# Shaping a nanobody against a Sphingomonadales peptidylprolyl isomerase

The target is a peptidylprolyl isomerase from Sphingomonadales.

Target sequence: MARKISTPKTAVELQTDLGVVTIAIYEKEAPASSGAFLSQVRGERYDGGSFFRTVRPDNDRSEHPIEVTQALVREDGQPIAERPITHEDTSRTGLRHVDGAVSLPRAGLGTTSATSFFISIGAQPALDHGGQRNPDGQGFAVFGRVICGMDVVRRIQALPITADSPAPAMNGQILEKPVRILSARVTQARCAKG

Starting nanobody, numbered sequentially along the chain: EVQLVESGGGLVQAGDSLRLSCTASGRIGSNYLKAWFRQAPGKEREFVSVINLLIAFTDYADSVRGRFSISADSAKNTVYLQMNSLKPEDTAVYYCAVGRFLGQRLRKLKRSDLHWGQGTQVTVSS

Structure prediction before any mutation:
């Protein structure tokens, strides 16, 4: 039985060096994930952050390829309190990794982080529950969707990359010049006309 | 200045498990890249595993993928390496390493930018 997805009332507007990206937030479907993300935004932790990583067909070595771009909070050296975020996989929420889906990253279960997020470019079923991008098959938590500025997201994905990285899996996936997030603000889930 | 002390090494038989720990003298928060390397006699030091909690990322060398698991406990300033299904070829001195993870400047982070521990010996007999 297909779940009915609510119409979000809340969004986050990202002002970036390349333009504005507006993310509608699924507070009803993914309350833990969206709450953790909104807490970071209200704390202004994404002000001065950046999009730093891009994954596309020519630079992904996984047997389960994806297309995403990833951002993180401002790095200012302050300790970040670790707080468990209940894993709200796509089977629980009814959300899917569709074009523009916004998700929290994780390594193993229990490591979900709201100090970073990624945006899907095109449908990414390998990231849904049952998908094998992560071998445990539990997927990633979708908590939002880009409603304005997907052209900006696609431009970020296409930017030049460097061969260097801190880990082999990220080789060739790090943006040569990160795209700054000048500010992130909670707003209404609307696209401005024009 | 961060000081790193590894522990948990020892002599074990093939198929056994060991858990290595690396404790830092200073606070190593989620914004640090934390890694394990190993060096067998007569060989170069090689990458084993890495974790960064800020971006929720882990990686492993192909030779240990599926057998080893890296984790971190920020409250204890400690990084762990759980090593399962050990093989004689896993015999090495295991080193903990940490470096500042600067997301906006990730390119060109080299091994020379890491702070290293003294190492702990792991010996796996047949």
């Amino acid at each position: 039985m297909a779940r009915k997805i609510s119409t979000p009332k809340t969004a986050v507007e990202l002002q970036t060096d390349l333009g504005v990206v507006t993310i509608a937030i699924y507070e009803k479907e993914a309350p833990a994930s969206s709450g953790a993300f909104l807490s970071q935004v209200r704390g202004e932790r994404y002000d001065g952050g950046s999009f730093f990583r891009t994954v596309r067909p020519d630079n992904d070595r996984s047997e389960h390829p994806i297309e995403v771009t990833q951002a993180l909070v401002r790095e200012d050296g302050q300790p970040i309190a670790e707080r468990p975020i209940t894993h709200e996989d796509t089977s629980r929420t009814g959300l899917r990794h569709v074009d523009g889906a916004v998700s929290l990253p994780r390594a193993g279960l229990g490591t979900t982080s709201a100090t970073s997020f990624f945006i899907s470019i095109g449908a990414q079923p390998a990231l849904d529950h049952g998908g094998q991008r992560n071998p445990d098959g539990q997927g990633f938590a979708v908590f939002g969707r880009v409603i304005c500025g997907m052209d900006v997201v696609r431009r970020i994905q296409a930017l030049p990359i460097t061969a260097d990285s801190p880990a082999p899996a990220m080789n060739g996936q790090i943006l040569e010049k990160p795209v700054r997030i000048l500010s992130a603000r909670v707003t209404q889930a609307r696209c401005a006309k024009g | 200045e961060v000081q790193l002390v590894e522990s948990g090494g020892g002599l074990v038989q093939a198929g056994d498990s060991l858990r290595l720990s690396c404790t830092a003298s200073g606070r190593i928060g989620s914004n640090y890249l934390k890694a394990w390397f190993r060096q067998a006699p007569g060989k170069e030091r090689e990458f084993v595993s890495v974790i960064n909690l800020l971006i929720a990322f882990t990686d492993y060398a192909d030779s240990v993928r599926g057998r080893f698991s890296i984790s971190a406990d920020s409250a204890k300033n400690t990084v762990y390496l759980q090593m399962n299904s050990l093989k004689p070829e896993d015999t090495a001195v295991y080193y903990c390493a940490v470096g500042r993870f600067l997301g906006q400047r990730l390119r060109k982070l080299k091994r020379s930018d890491l702070h290293w521990g003294q190492g702990t010996q792991v010996t796996v007999s047949s």

All structures and outcomes here are computed predictions, untested by experiment.

## CDR3 beside target Phe52

Gly103Ser + Gln104Asp, both in CDR3, leaves the prediction essentially unchanged. The serine keeps the backbone hydrogen bond to target Glu75 and adds contact with target Phe52, which binder Leu106 gives up. The shorter aspartate loses the glutamine's hydrogen bond to the backbone of target Gly48 and its contact with target Ser50. These changes may cancel, or may simply matter little. The starting design remains the incumbent.

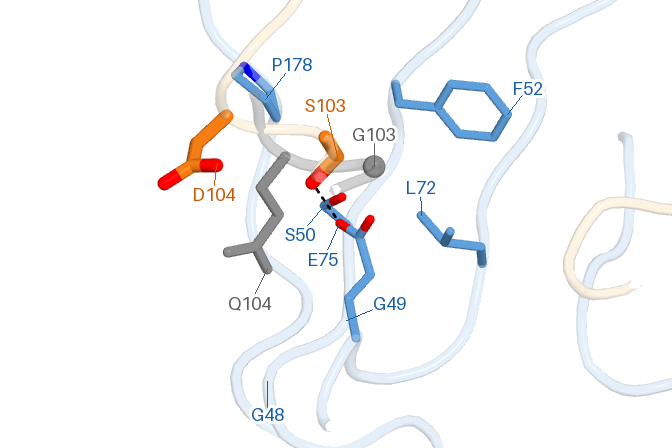
Gly103Ser + Gln104Asp near target Gly48, Ser50, Phe52 and Glu75, with old side chains gray, new ones orange and target residues blue. The close-ups each come from a single predicted structure, whose polar contacts are dashed; the text counts only contacts that most of the models share.

## CDR2 and the surface around target Leu72 and Met170

Asn31Asp + Phe57Asp, in CDR1 and CDR2, gives a large predicted loss. In the incumbent, Asn31 only grazes target Gly77, whereas Phe57 lies against target Ala167, Ala169 and Met170. The variant cannot be placed reliably. A carboxylate is a poor replacement for a ring on that nonpolar patch, so I suspect position 57, although the two mutations are not separated.

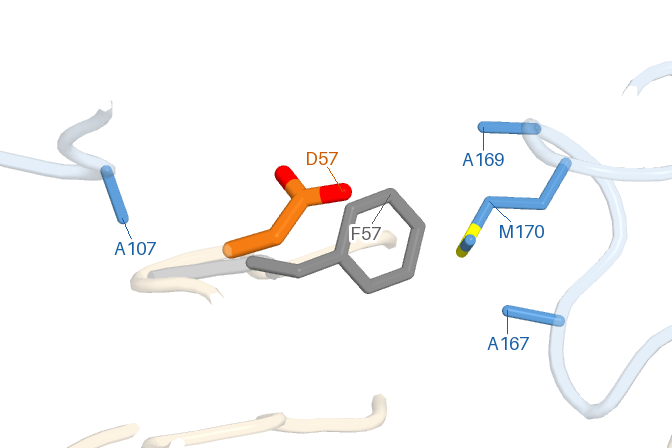
Phe57Asp, overlaid on the incumbent's pose, beside target Ala167, Ala169 and Met170.

Leu53Phe + Ile55Leu + Phe57Trp + Phe101Ile also brings a large predicted loss, with no dependable binding mode. The incumbent's Ile55 sits among target Phe52, Leu72 and Met170 and bonds through its backbone to target Gln70, while Phe101 in CDR3 rests on target Pro166. All four replacements are hydrophobic, which suggests that shape matters as well as greasiness.

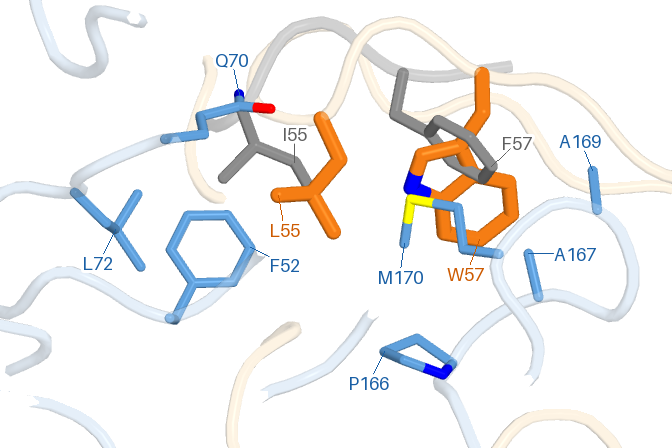
Ile55Leu and Phe57Trp with target Phe52, Leu72, Ala167 and Met170.

With Ser30Pro + Leu53Tyr + Leu54Val + Arg107Lys, spread over all three CDRs, the predicted loss is again large. Three of the original residues touch the target only lightly, but Leu54 contacts target Leu72, Glu75 and Thr115, and its backbone bonds to target Ser113 and Thr115. Proline or a beta-branched valine could distort the loops, though without a trustworthy pose that is conjecture.

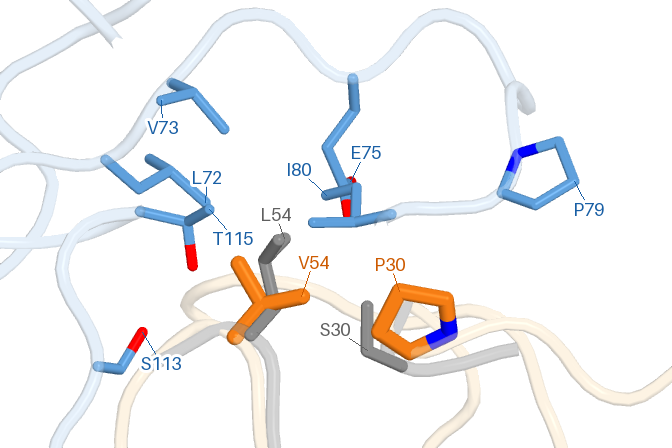
Leu54Val and Ser30Pro, overlaid on the incumbent's pose, near target Leu72, Ile80, Ser113 and Thr115.

Ile55Phe + Asp59Ser + Gly103Phe + Arg107Asn, in CDR2 and CDR3, produces a large predicted loss. Both new rings reach target Phe52, but the nanobody shifts. Backbone hydrogen bonds disappear from binder position 55 to target Gln70, from 103 to target Glu75, and from 54 to target Ser113 and Thr115. Ser59 also drops the aspartate's bond to target Ala169. The added bulk seems to pull the loops out of register.

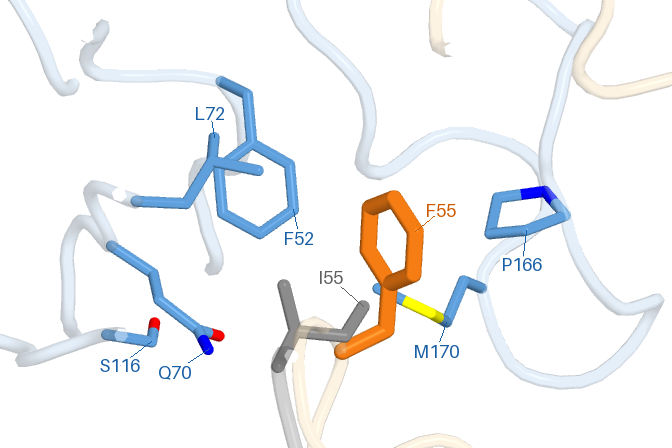
Ile55Phe among target Phe52, Gln70, Leu72, Pro166 and Met170.

Leu33Phe + Ile55Leu + Phe57Ile + Leu109Phe is another large predicted loss. The new rings in CDR1 and CDR3 both meet target Pro166, but CDR2 loosens. Leu55 no longer reaches target Met170, Ile57 loses target Ala167 and Ala169, and binder Leu54 loses its bond to target Ser113. Extra packing elsewhere apparently cannot make up for a poorer CDR2 fit.

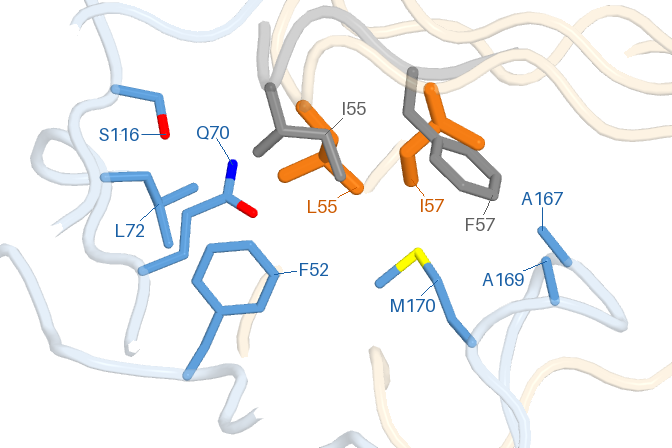
Ile55Leu and Phe57Ile with target Phe52, Leu72, Ala167, Ala169 and Met170.

## CDR2 along the target's Pro105 to Thr115 loop and at Ala169

Ala56Gly + Thr58Ser, both in CDR2, yields a predicted gain and becomes the incumbent. Ala56 rests on target Pro105 and Arg106, and Thr58 on target Ala107; their smaller replacements only brush these residues, while binder Ile51 now settles against target Ala107. Removing two methyl groups may relieve crowding, and glycine allows backbone angles that alanine disfavors. Either mutation could be responsible.

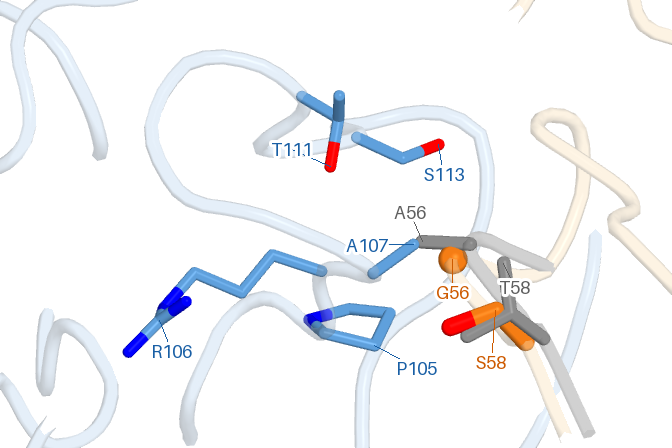
Ala56Gly + Thr58Ser beside target Pro105, Arg106 and Ala107.

On this new background, Leu54Phe + Gly56Phe gives a large predicted loss. The incumbent holds Gly56 near target Pro105 through Ala107, with the Leu54 backbone bonded to target Ser113 and Thr115. The variant has no convincing placement, plausibly because such a close approach leaves no room for two rings.

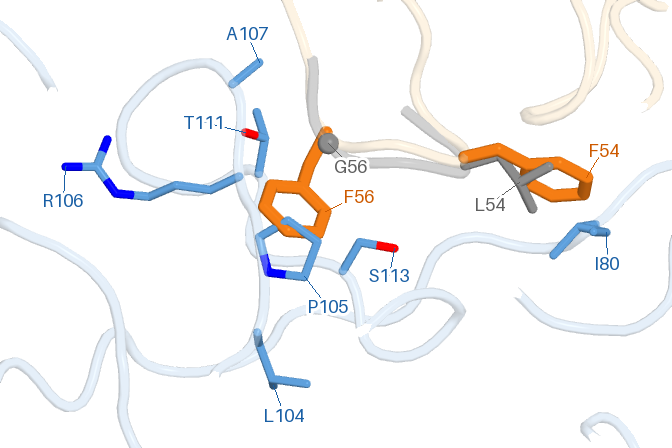
Leu54Phe + Gly56Phe, overlaid on the incumbent's pose, near target Ile80, Pro105, Arg106 and Ser113.

A large predicted loss follows Asn31Met + Leu53His as well. In the incumbent, Asn31 hydrogen-bonds to the backbone of target Gln78, a role methionine cannot fill. Leu53 lies against target Thr111 and bonds through its backbone to target Ser113, and histidine keeps neither interaction. Neighboring Leu54 also loses its bond to that serine, so the disturbance appears to spread along CDR2.

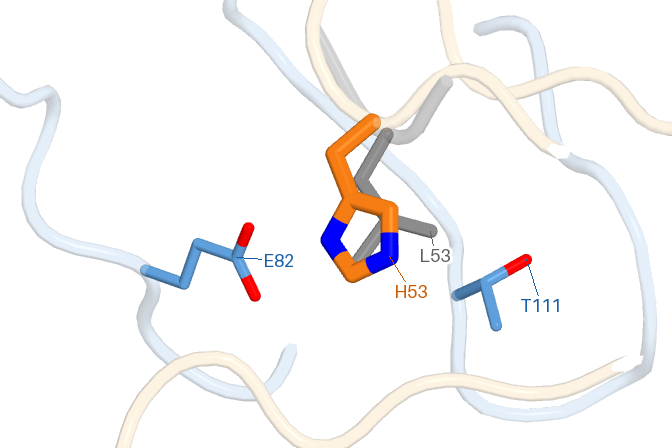
Leu53His with target Glu82 and Thr111.

Asp59Trp + Lys108Leu, in CDR2 and CDR3, comes out as a predicted loss. Tryptophan covers target Pro168 and Ala169 but forfeits the aspartate's hydrogen bond to the Ala169 backbone. Leucine gives up the lysine's contact with target Asp164, presumably a favorable pairing of charges. Binder Leu33 and Phe47 also come away from target Pro166 and Pro168, respectively.

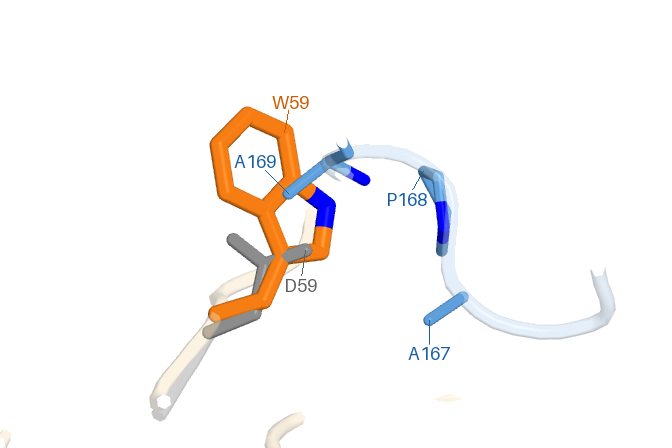
Asp59Trp beside target Ala167, Pro168 and Ala169.

For Leu54Ser + Gly56Asp + Ser58Thr + Lys108Ile, the predicted loss is large, and no reliable complex emerges. The mutations remove the leucine that lies on target Thr115 and the lysine beside target Asp164, and they put a charge where Gly56 approaches target Pro105. That aspartate is a reasonable suspect, but it is only one of four changes.

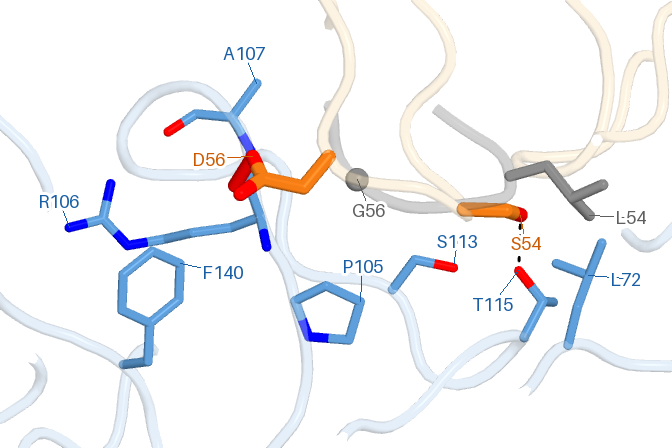
Leu54Ser and Gly56Asp with target Pro105, Arg106, Ser113 and Thr115.

## CDR3 at target Glu75

Gly103Val + Asp113Tyr, both in CDR3, delivers a predicted gain and takes over as the incumbent. Valine keeps the backbone bond to target Glu75 while adding packing against that residue and target Phe52, Leu72 and Pro178. It may suit a space that serine underfills and phenylalanine overfills. Binder Tyr113, replacing an aspartate with no lasting contact, rests on target Pro166 and bonds to its backbone. Both mutations look useful, and neither is tested alone.

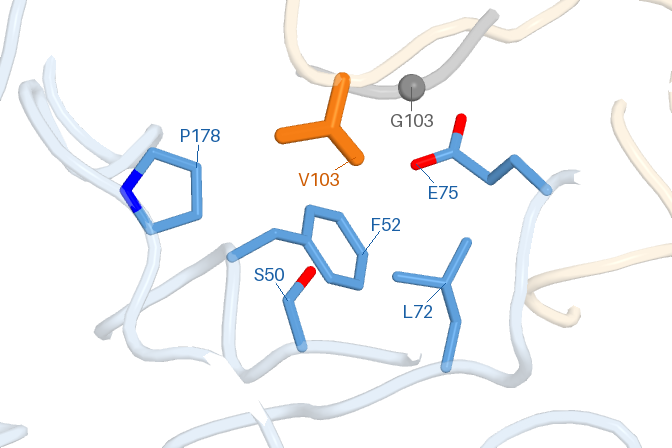
Gly103Val among target Phe52, Leu72, Glu75 and Pro178.

Asn52Met + Leu102Thr, in CDR2 and CDR3, makes no appreciable predicted difference and is not kept. Methionine just reaches target Ala167, where asparagine has no steady partner, and threonine skims target Glu75 much as leucine does. Both binder positions look peripheral.

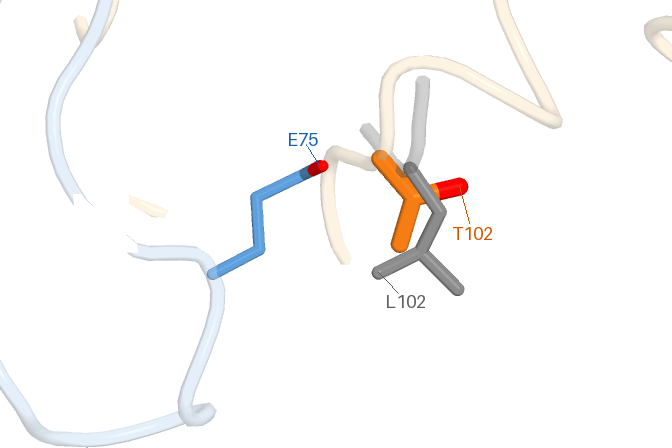
Leu102Thr beside target Glu75.

## CDR2 at target Ala107 and Thr115

Val50Met + Gly56Trp, both in CDR2, results in a large predicted loss. Met50 packs against target Ala167, and Trp56 contacts target Thr111 and Ser113 and makes a backbone bond with target Ala107. Meanwhile, binder Ile51 leaves target Ala107, and binder Ser30 loses its hold on target Ile80 and Glu82 as CDR1 finds other partners. These exchanges do not clearly explain so large a loss, though it fits the idea that position 56 should stay small.

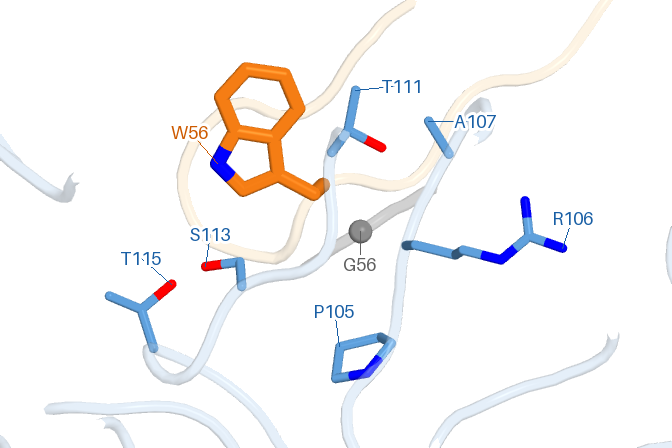
Gly56Trp with target Pro105, Ala107, Thr111 and Ser113.

Leu54Asn + Arg107Lys is predicted to be level with the incumbent, which stays. Asparagine gives up packing on target Leu72 and Thr115, but bonds to target Ser113 and Thr115 through its backbone and to Thr115 through its side chain. In CDR3, lysine loses the arginine's contact with target Glu176. Position 54 apparently need not be hydrophobic if its hydrogen bonds are satisfied.

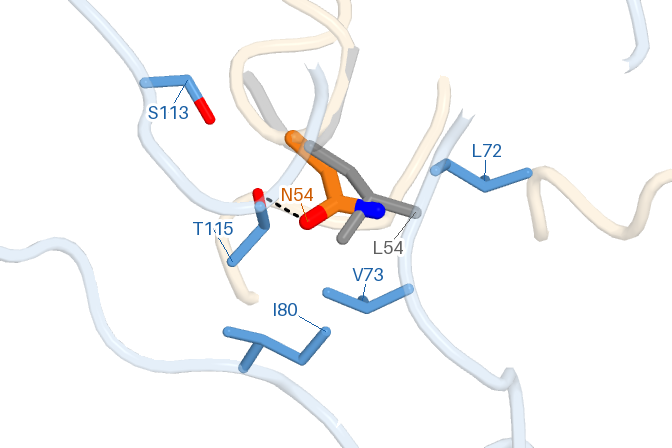
Leu54Asn near target Leu72, Ser113 and Thr115.

## The flanks at target Gly77 and Pro166

Ile51Leu + Leu102Phe brings neither a predicted gain nor a loss, and is not carried forward. In CDR2, leucine touches target Ala107 more lightly than isoleucine does. In CDR3, phenylalanine merely grazes target Glu75 and Gly77, further evidence that position 102 is permissive.

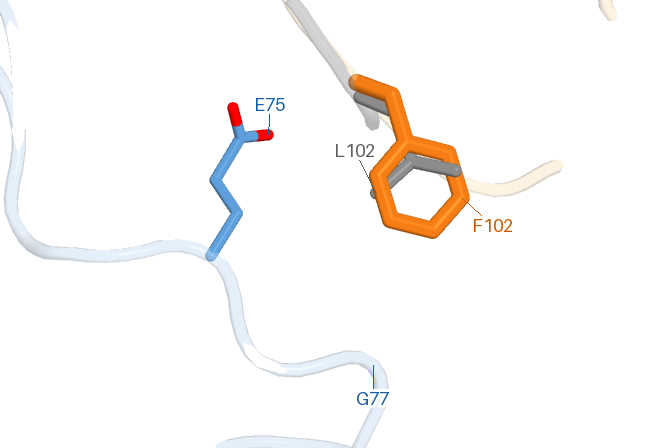
Leu102Phe beside target Glu75 and Gly77.

Gly29Asp + Asn52Met + Leu102Thr + Leu109Tyr gives a predicted gain and becomes the incumbent. In CDR3, Tyr109 lies against target Ser165 and Pro166, where leucine has no persistent contact. In CDR1, Asp29 only brushes target Pro79, Ile80 and Glu82, while neighboring Ser30 trades a hydrogen bond to target Ile80 for one to target Glu82. Met52 and Thr102 remain marginal and were neutral as a pair, so the gain probably involves Tyr109, Asp29 or both.

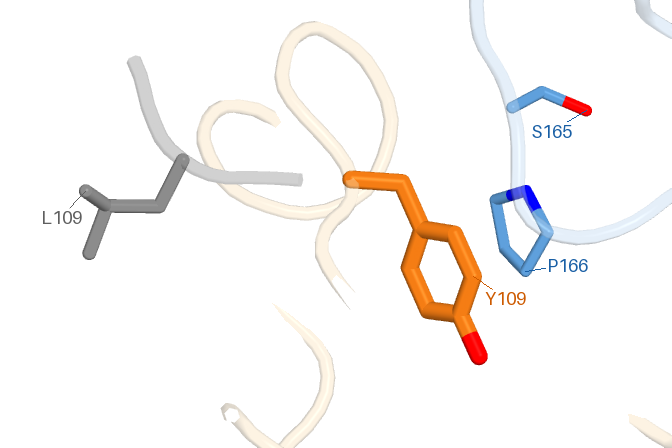
Leu109Tyr beside target Ser165 and Pro166, with the old binder overlaid on the new pose.

## The whole interface

This variant is the best of the run and a large predicted gain over the start. It carries Gly29Asp + Asn52Met + Ala56Gly + Thr58Ser + Leu102Thr + Gly103Val + Leu109Tyr + Asp113Tyr.

Final sequence: EVQLVESGGGLVQAGDSLRLSCTASGRIDSNYLKAWFRQAPGKEREFVSVIMLLIGFSDYADSVRGRFSISADSAKNTVYLQMNSLKPEDTAVYYCAVGRFTVQRLRKYKRSYLHWGQGTQVTVSS

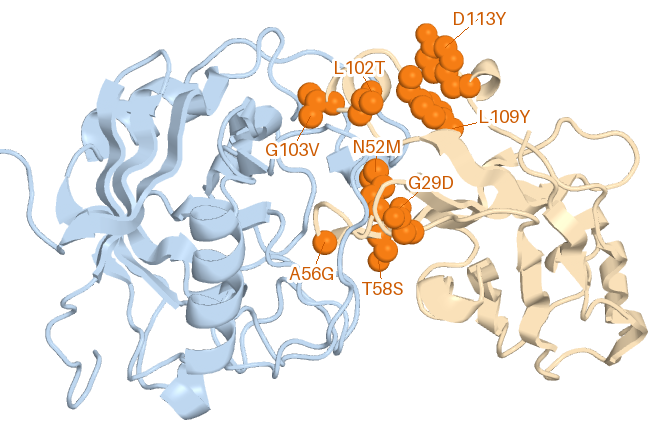
The final complex, with the target pale blue, the binder pale orange and side chains that differ from the start as orange spheres.

The predictions favor a closely fitted CDR2, with the backbone of binder residues 53 to 56 hydrogen-bonded to target Ser113, Thr115, Gln70 and Arg106. Binder Ile55 fills the hydrophobic site formed by target Phe52, Leu72 and Met170, Phe57 covers target Ala167 and Met170, and Leu53 rests on target Thr111. Every variant that changes one of these three is a large predicted loss, though always alongside other mutations. Small residues are favored at binder positions 56 and 58, and position 54 accepts leucine or a hydrogen-bonding asparagine.

In CDR3, the predictions favor a compact hydrophobic residue at 103 that preserves the backbone bond to target Glu75, with binder Leu106 sharing target Phe52. Tyrosines at 109 and 113 each arrive with a predicted gain and a contact to target Pro166, although only Tyr109 remains a clear contact in the final model. Around this core, it seems best to keep binder Ser30, Asn31 and Asp59, which hydrogen-bond to target Glu82, Gln78 and Ala169, respectively. Binder positions 52 and 102 tolerate the changes tried.

The predictions argue against bulk or charge at 56, charge at 57, rings at 53 and 55, and added hydrophobic contact that comes at the expense of CDR2's backbone hydrogen bonds.